The target was a thioredoxin-dependent peroxiredoxin, and the binder was a 66-residue minibinder.

Target sequence: MAELKEGDQAPAITSKDQNGSEVSLSDYKGKTVVLYFYPKDDTPGCTAEACDFRDNYQGLQAKGIVVLGVSVDDEKSHQKFVTKHNLPFTLLADTDQKIVNDYGVWAEKNMYGKKYMGTVRTTFIIDGDGKISHIIKKVDTKNSTQQVLDLINN
Starting binder sequence, the first parent: EEEEERELSEAELHALLEEADDLLERREIELEKGEGGEEVIREIERQIERVRKKIMRVMKAMEEAD

Folding the sequences together gives this model.
Amino acid sequence: MAELKEGDQAPAITSKDQNGSEVSLSDYKGKTVVLYFYPKDDTPGCTAEACDFRDNYQGLQAKGIVVLGVSVDDEKSHQKFVTKHNLPFTLLADTDQKIVNDYGVWAEKNMYGKKYMGTVRTTFIIDGDGKISHIIKKVDTKNSTQQVLDLINN
Amino acid sequence: EEEEERELSEAELHALLEEADDLLERREIELEKGEGGEEVIREIERQIERVRKKIMRVMKAMEEAD
């Protein structure tokens, strides 16, 4: 139902991070937020995406860019994922699927005849006023930072 | 105990299905890059096959528990 477009107000987020701390999207007013949605902690593509953001994180910070990752995994899973890969950014535990539904990235998948609900890998770039400035629907997990930078630099 | 084992099997199956989906997405992206990625694609395909076998084992085990 809620298909978001560039220019739309980003749906509000209040969620717990990997440490159990409450994080709100409004905490980042004035900064560019890279809000990326991934299906599941510690799978190959999710690891590649997270590590690409990690490896480029100092450059992103220098540009005033905050990275927030979202999956439906819980805080314990996120904590293990962060620790295992030394991730320097916040992961939000969307255990009730509110965020993935509000952002329209929760969809039925079909694998080997088994149907299930899952997160569609999508990245939103949210400007300092809380508006969606760009949406990346075809995420290249090995080059996710560069995909973001290519859009922001234009 | 039986309910706990089924819930763990369903959770395991879900995680494996997400892993397979992720690997297939990675494969498609590497294929779109064209030439030069053949070793990477072969490794991804090996990982997909390992995950597929685990999925089939879990699905079979869940069917037998019914």
């Amino acid at each position: 139902m809620a298909e978001l477009k560039e220019g739309d107000q980003a749906p509000a987020i209040t969620s717990k991070d990997q440490n159990g701390s409450e994080v709100s999207l409004s905490d980042y007013k004035g900064k560019t937020v890279v809000l990326y949605f991934y299906p599941k902690d510690d799978t190959p593509g999710c690891t590649a995406e997270a590590c690409d953001f990690r490896d480029n994180y100092q450059g992103l910070q220098a540009k005033g860019i905050v990275v927030l990752g979202v999956s439906v995994d819980d805080e314990k899973s996120h904590q293990k994922f962060v620790t295992k890969h030394n991730l320097p950014f916040t992961l939000l535990a969307d255990t009730d699927q509110k965020i993935v539904n509000d952002y329209g990235v929760w969809a039925e998948k079909n694998m080997y005849g088994k149907k299930y609900m899952g997160t569609v890998r999508t990245t939103f770039i949210i400007d300092g006023d809380g508006k969606i400035s760009h949406i990346i629907k075809k995420v290249d997990t090995k080059n996710s930072t560069q995909q973001v930078l290519d859009l922001i630099n234009n | 105990e039986e309910e706990e084992e089924r819930e763990l099997s369903e959770a395991e199956l879900h995680a494996l299905l997400e892993e397979a989906d992720d690997l297939l997405e990675r494969r498609e992206i590497e294929l779109e890059k064209g030439e030069g990625g053949e070793e990477v694609i072969r490794e991804i395909e090996r990982q997909i096959e390992r995950v597929r076998k685990k999925i089939m084992r879990v699905m079979k085990a869940m069917e037998e528990a019914d």

All structures and all effects on binding described here were computed, by predicting each complex and scoring its interface, and none was measured.

In our computational screen, the paired changes A15Y and E30R were predicted to leave binding essentially unchanged, so the parent was retained. Both residues lie in the binder's first helix. In the parent, A15 rested against target K40, whereas Y15 shifted to target T43. Position 30 had no lasting target contact with either side chain. The exchange of one small contact for another may explain the neutral result, although the larger tyrosine evidently gained nothing from its size.

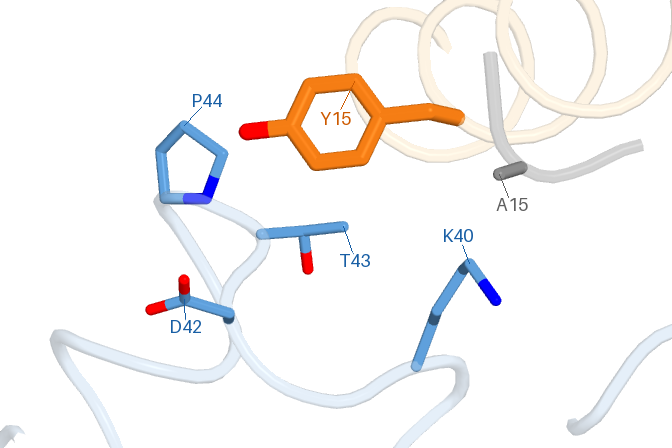
Close-up of A15Y, with the old side chain in gray, the new one in orange and target residues K40, D42, T43 and P44 in blue. Dashes in these pictures mark polar contacts in a single prediction; the discussion ignores those that don't recur across predictions.

Incorporating A15D, A20F, L24W and M59D together into the same parent was predicted to reduce affinity greatly, and none was kept. The first three positions are in helix 1 and the fourth is in helix 2. Before the changes, A15 contacted target K40, L24 lay against target M111, and A20 and M59 only grazed the neighborhood of target Y112. The altered binder could not be placed on the target with any confidence, so its new contacts cannot be read. One possible reason is crowding, since two large aromatic rings replaced smaller side chains in the same helix, but the design does not separate the four changes.

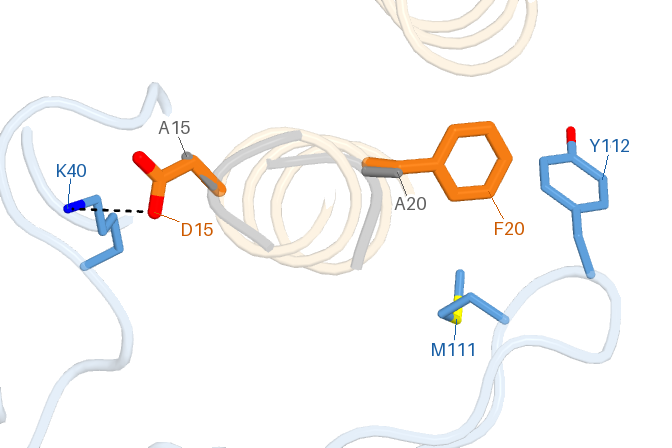
Close-up of A20F and A15D beside target residues K40, M111 and Y112.

The E19N, A20W, E25Y and M56W variant showed poorer predicted binding than the parent and was set aside. Several contacts were nevertheless gained. W20 lay against target M111 and Y112, Y25 reached target R121 and hydrogen-bonded to the backbone of target V139, and the binder's D22 touched target T43. Against this, N19 nearly lost the contact that E19 had made with target P44, and W56, in helix 2, no longer held target Y112 as M56 had. The added aromatic contacts probably did not repay those losses, though the changes were not tested singly.

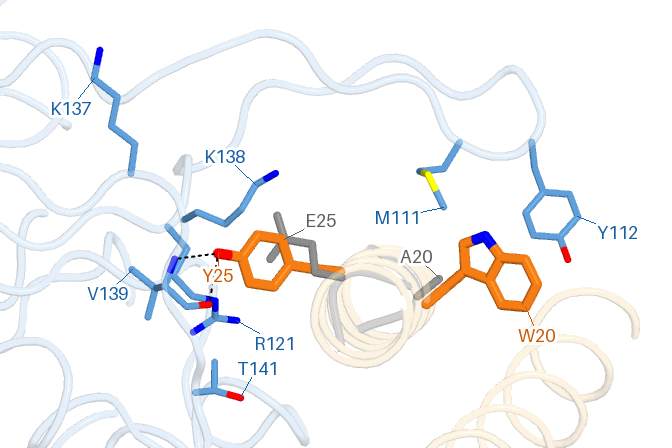
Close-up of E25Y and A20W, with target residues M111, Y112, R121, K137, K138, V139 and T141.

When E19K and R52M were applied to the parent, contact with the target was expected to weaken severely, and the parent stood. E19, in helix 1, had packed against target P44, and R52, in helix 2, against target Y112. No dependable placement was predicted for the variant, so neither new side chain can be assigned a contact. A plausible contributor is charge: this face of the target carries several lysines, and E19K exchanged a negative side chain for a positive one. The share owed to R52M is unknown.

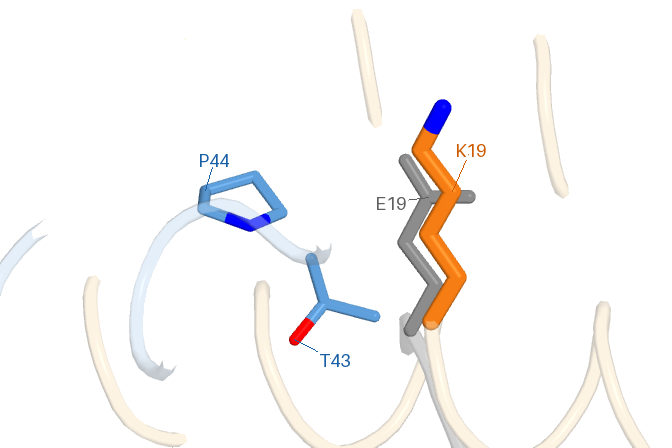
Close-up of E19K near target residues T43 and P44.

What the D21I and K33D variant did to predicted binding, relative to the parent, was reduce it, and neither change was adopted. Both positions are in helix 1, and each had supplied a salt bridge: D21 to target K109, where it also touched target M111, and K33 to target D140. The variant had no reliable predicted pose. The likely reason is lost charge pairing, because isoleucine cannot pair with a lysine and an aspartate at position 33 would bring like charge toward D140.

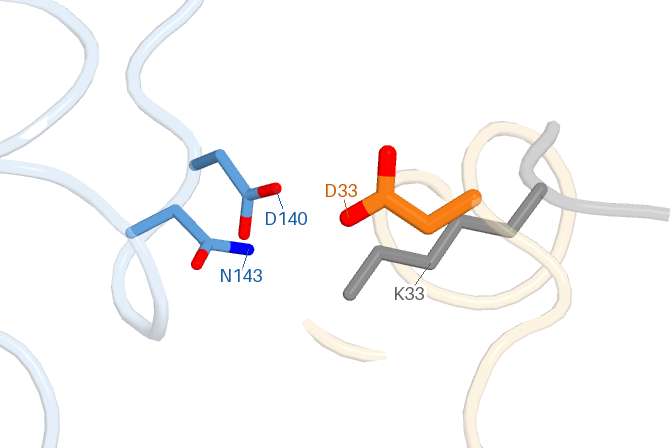
Close-up of K33D, with the variant laid onto the earlier design's pose, near target residues D140 and N143.

In our computational screen, the combination of A15D, L24M, R26M and R52E was predicted to strengthen binding by a large margin, and all four changes were carried into a new parent. D15 kept the contact with target K40 and added a salt bridge to it. M24 still covered target M111 and extended to Y112. R26 had sat near target K142, a residue of like charge, whereas M26 packed against target P44 and G45. In helix 2, E52 stayed on target Y112 and gained a hydrogen bond to it. Contacts also appeared from the binder's D22 to target T43, E25 to R121 and I29 to K138. Better charge matching probably helped, but the gain belongs to the set. A15D had also been present in a much poorer design, so its effect may depend on its companions.

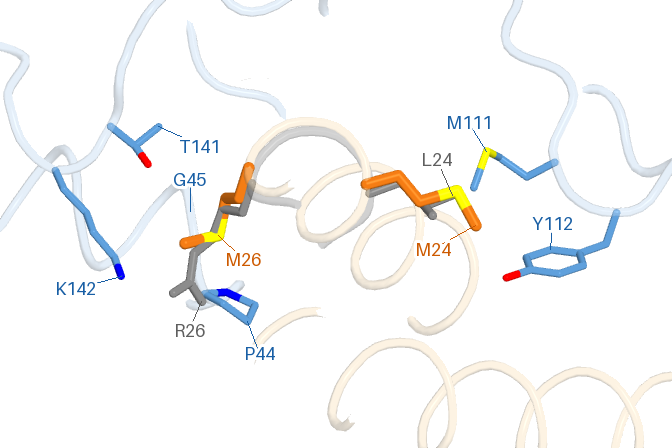
Close-up of R26M and L24M, with target residues P44, G45, M111, Y112, T141 and K142.

Incorporating E1G and E18I into this parent was predicted to boost affinity further, a plain improvement, and both changes were carried forward. E1, at the binder's loop-like start, had no steady contact before or after. E18, in helix 1, had packed against target K40 and Y116 and formed a salt bridge with K109. I18 kept the two packing contacts and gave up the salt bridge. The binder's L17 now also touched target Y112, while D21 lost its packing on K109 but still paired with it by charge. A nonpolar side chain may simply suit the ring of Y116 better, with D21 left to answer the lysine. E1G was not tested apart from E18I.

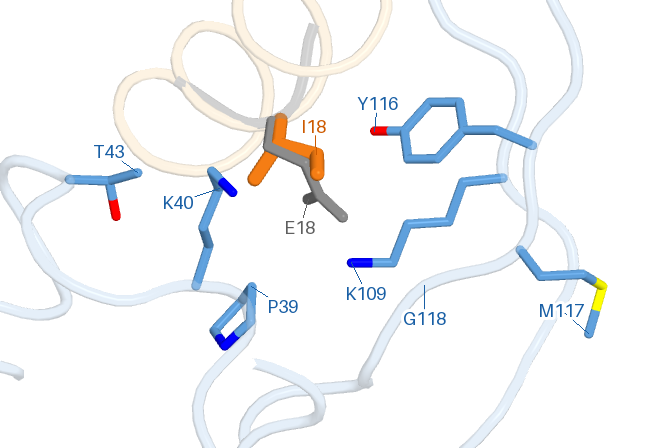
Close-up of E18I, with target residues P39, K40, T43, K109, Y116, M117 and G118.

The H14I and M62L variant showed essentially unchanged predicted binding, and the parent was retained. H14, in helix 1, packed against target Y116, and I14 did the same. Position 62, in helix 2, had no steady contact with either residue. The binder's E32 gained a contact with target K138, without visible benefit. Histidine and isoleucine appear to be interchangeable here because both can cover the tyrosine.

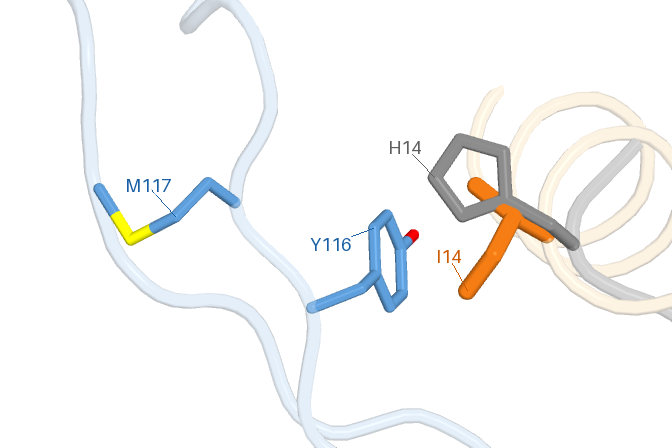
Close-up of H14I beside target residues Y116 and M117.

When H14I, E39R, E43R and E63A were applied, contact with the target was expected to persist at about the same strength, and the parent again stood. I14 held target Y116 and also reached K114. The other three positions, all in helix 2, had no steady target contact before or after, which probably explains why even two charge reversals mattered little. Elsewhere, the binder's E10 formed a salt bridge with target K114, while M59 lost its packing on that same lysine.

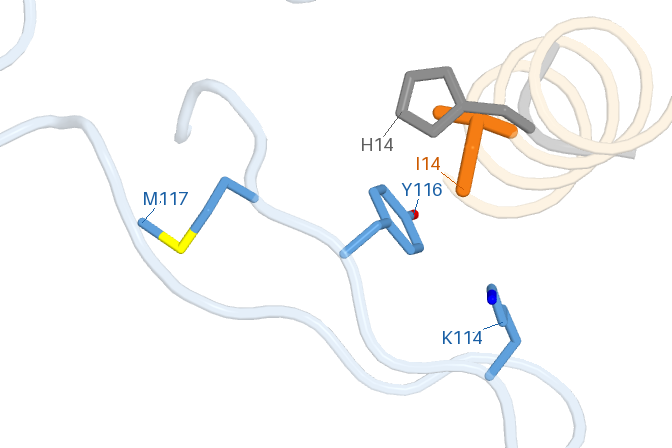
Close-up of H14I beside target residues K114, Y116 and M117.

What the L17V, D21L, E52V and M56D variant did to predicted binding, relative to the parent, was reduce it drastically, so nothing was carried forward. In helix 1, L17 had spanned target M111, Y112, K114 and Y116, whereas the shorter V17 kept only M111 and Y116. L21 still packed on target K109 and M111 but lost the salt bridge to K109. In helix 2, V52 and D56 both slipped to marginal contact with target Y112. M24 lost Y112 and I18 lost Y116, while A20 gained M111 and M59 moved from K114 to Y112. The likeliest reading is a combined loss of nonpolar cover and charge pairing, with no single change identified as the cause.

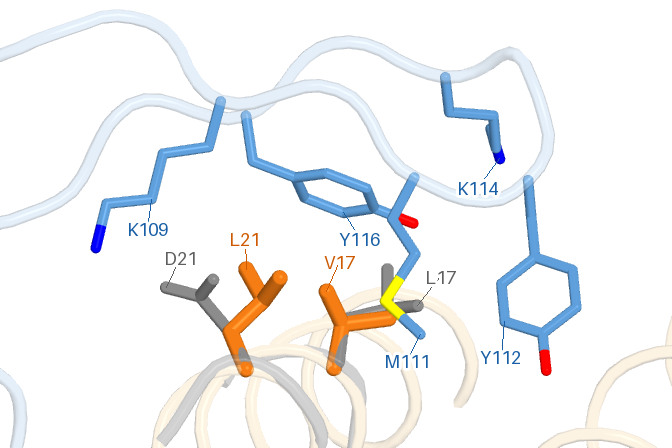
Close-up of L17V and D21L, with target residues K109, M111, Y112, K114 and Y116.

In our computational screen, V40E with M59F was predicted to leave binding about the same, and the parent did not change. Both positions are in helix 2. V40 had merely grazed target K142, and E40 formed a salt bridge with it. M59 had packed against target K114, while F59 turned to target Y112. The new salt bridge presumably added little to an interface already well supplied with charge pairs.

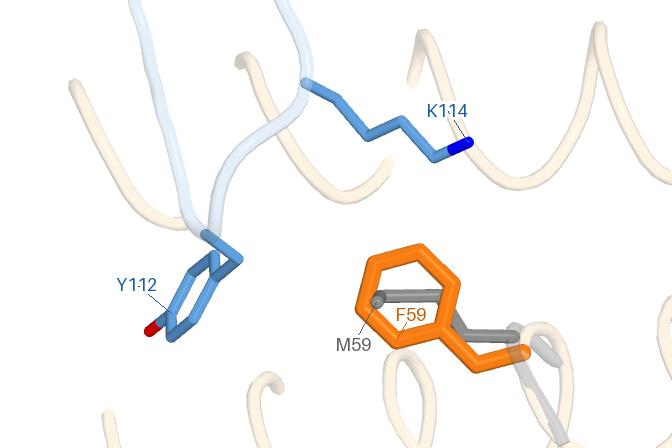
Close-up of M59F near target residues Y112 and K114.

Incorporating H14I and G37A was predicted not to alter affinity appreciably, and the parent was kept. I14 again packed against target Y116 as H14 had. Position 37, in the loop between the helices, touched nothing on the target with either residue. With the one relevant contact preserved, a neutral prediction is unsurprising.

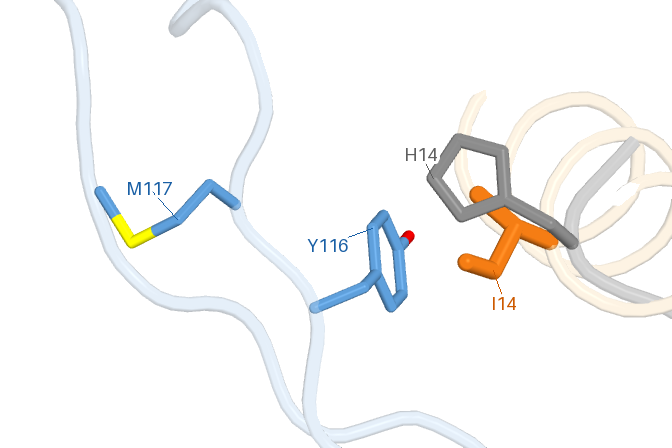
Close-up of H14I beside target residues Y116 and M117.

The L17F, I18Q, M26S and M56L variant showed far poorer predicted binding, and the parent was retained. F17 kept all four of the contacts made by L17, so lost contact at that position does not explain the result. Q18 formed a hydrogen bond to the backbone of target P39 and stayed on K40 but left Y116. S26 only grazed target G45 and T141, where M26 had packed firmly on P44 and G45. In helix 2, L56 lost target Y112, and M24 lost it as well. The decline may reflect polar or shorter side chains replacing nonpolar cover, though the four changes cannot be ranked.

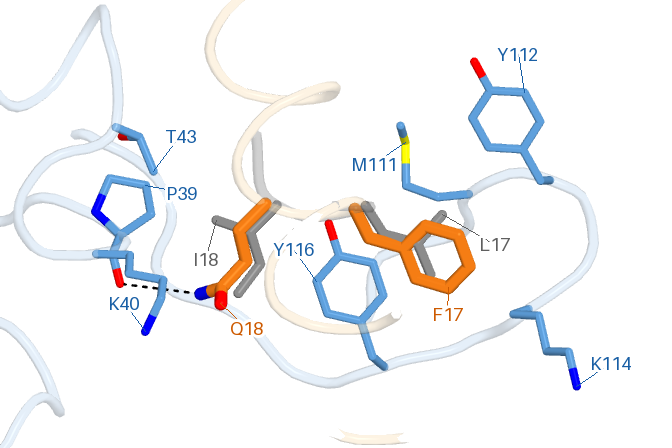
Close-up of L17F and I18Q, with target residues P39, K40, T43, M111, Y112, K114 and Y116.

When H14I and V40E were applied together, contact with the target was expected to persist essentially unchanged, and the parent remained in place. I14 held target Y116, and E40 packed on target K142 and formed a salt bridge with it. As before, this extra charge pair brought no predicted gain, which suggests that position 40 contributes little.

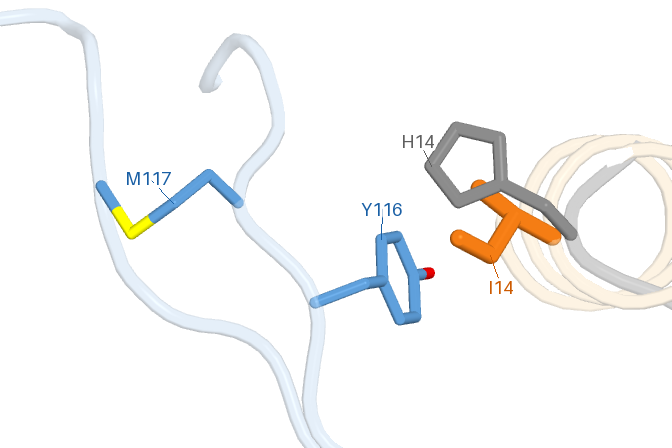
Close-up of H14I beside target residues Y116 and M117.

What the H14L, D22F, E30M and V40L variant did to predicted binding, relative to the parent, was reduce it, and no change was adopted. D22, in helix 1, had hydrogen-bonded to target T43 and to the backbone of G45, and had paired with R121. F22 packed on target G45 and T141 but could make none of those polar contacts. L14 still covered target Y116, M30 barely reached D140, and L40 lost its slight contact with K142. The binder's D15, L17 and I18 each lost a contact too, although I18 gained P39 and T43 and E32 gained K138. Loss of the aspartate's polar role is the most apparent reason, but it was not isolated.

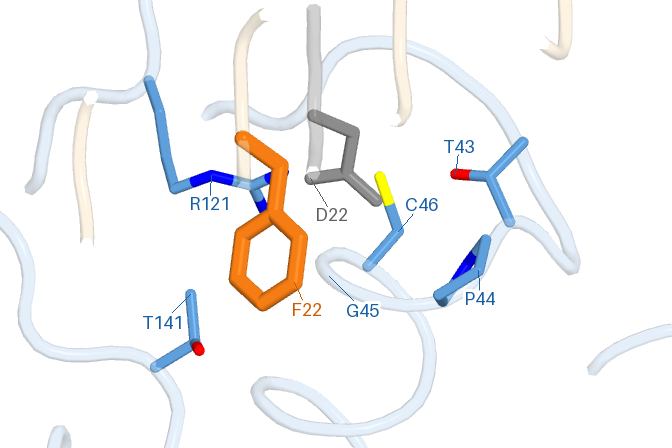
Close-up of D22F, with target residues T43, P44, G45, C46, R121 and T141.

In our computational screen, L17M, I18F, M24N and E32R were together predicted to weaken binding, and the parent was kept. M17 lost target K114, while F18 kept K40 and Y116 and added M111 and G118. N24 exchanged its packing on target M111 and Y112 for a hydrogen bond to Y112. E32 had formed a salt bridge with target K138, and R32 only brushed K138 and V139. I29 lost K138 and M56 lost Y112, despite new contacts from A20, D22 and E52. Placing like charge beside K138 probably hurt, although the other changes may have contributed.

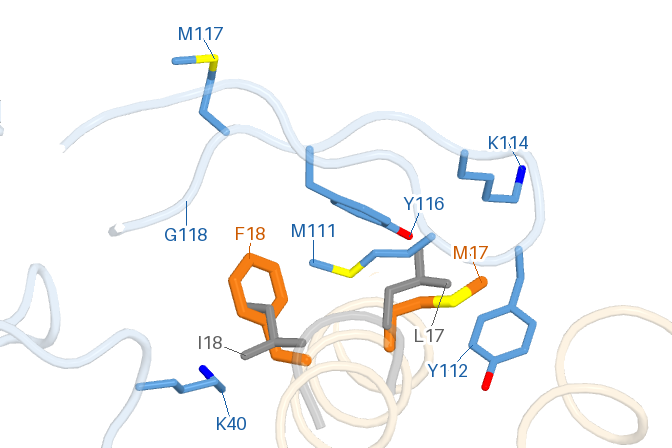
Close-up of I18F and L17M, with target residues K40, M111, Y112, K114, Y116, M117 and G118.

The best design overall was therefore the parent that carried E1G, A15D, E18I, L24M, R26M and R52E, with a confidently predicted interface and a large predicted gain over the starting binder.

Final binder sequence: GEEEERELSEAELHDLLIEADDLMEMREIELEKGEGGEEVIREIERQIERVEKKIMRVMKAMEEAD

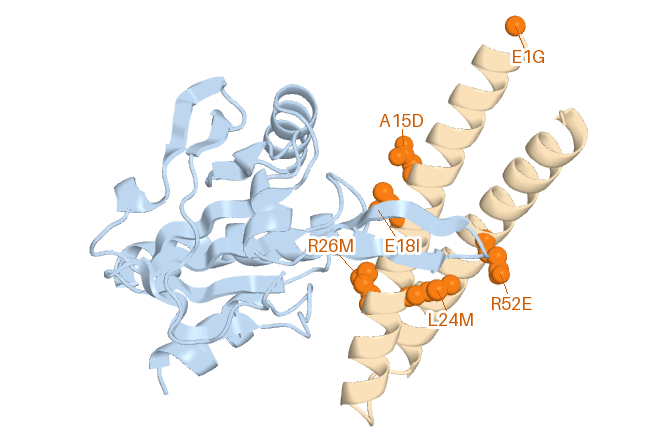
The whole final complex, with the target in pale blue, the binder in pale orange and the side chains that differ from the start shown as orange spheres.

Taken together, the predictions favored a binder whose first helix lays a nonpolar strip, flanked by acids, across this face of the target. L17, I18 and M24 covered target M111, Y112 and Y116, and M26 covered P44 and G45. Medium-sized nonpolar side chains were favored at these positions, and the polar, shorter or bulkier replacements occurred only in poorer designs, always alongside other changes. Around the strip, acids suited the target's basic residues: D15 faced K40, D21 faced K109, D22 and E25 faced R121, and E32 faced K138. K33 was the counterpart, a basic residue for target D140. E19 is best left in place, since both of its replacements appeared in weaker designs. From helix 2, E52, I55 and M56 gathered around target Y112, and every replacement of M56 accompanied a loss. Positions 14 and 40 tolerated change, with isoleucine matching histidine at 14 and glutamate adding nothing evident at 40. The predictions advise against removing or reversing the paired charges, and against counting new contacts as gains when established ones are lost.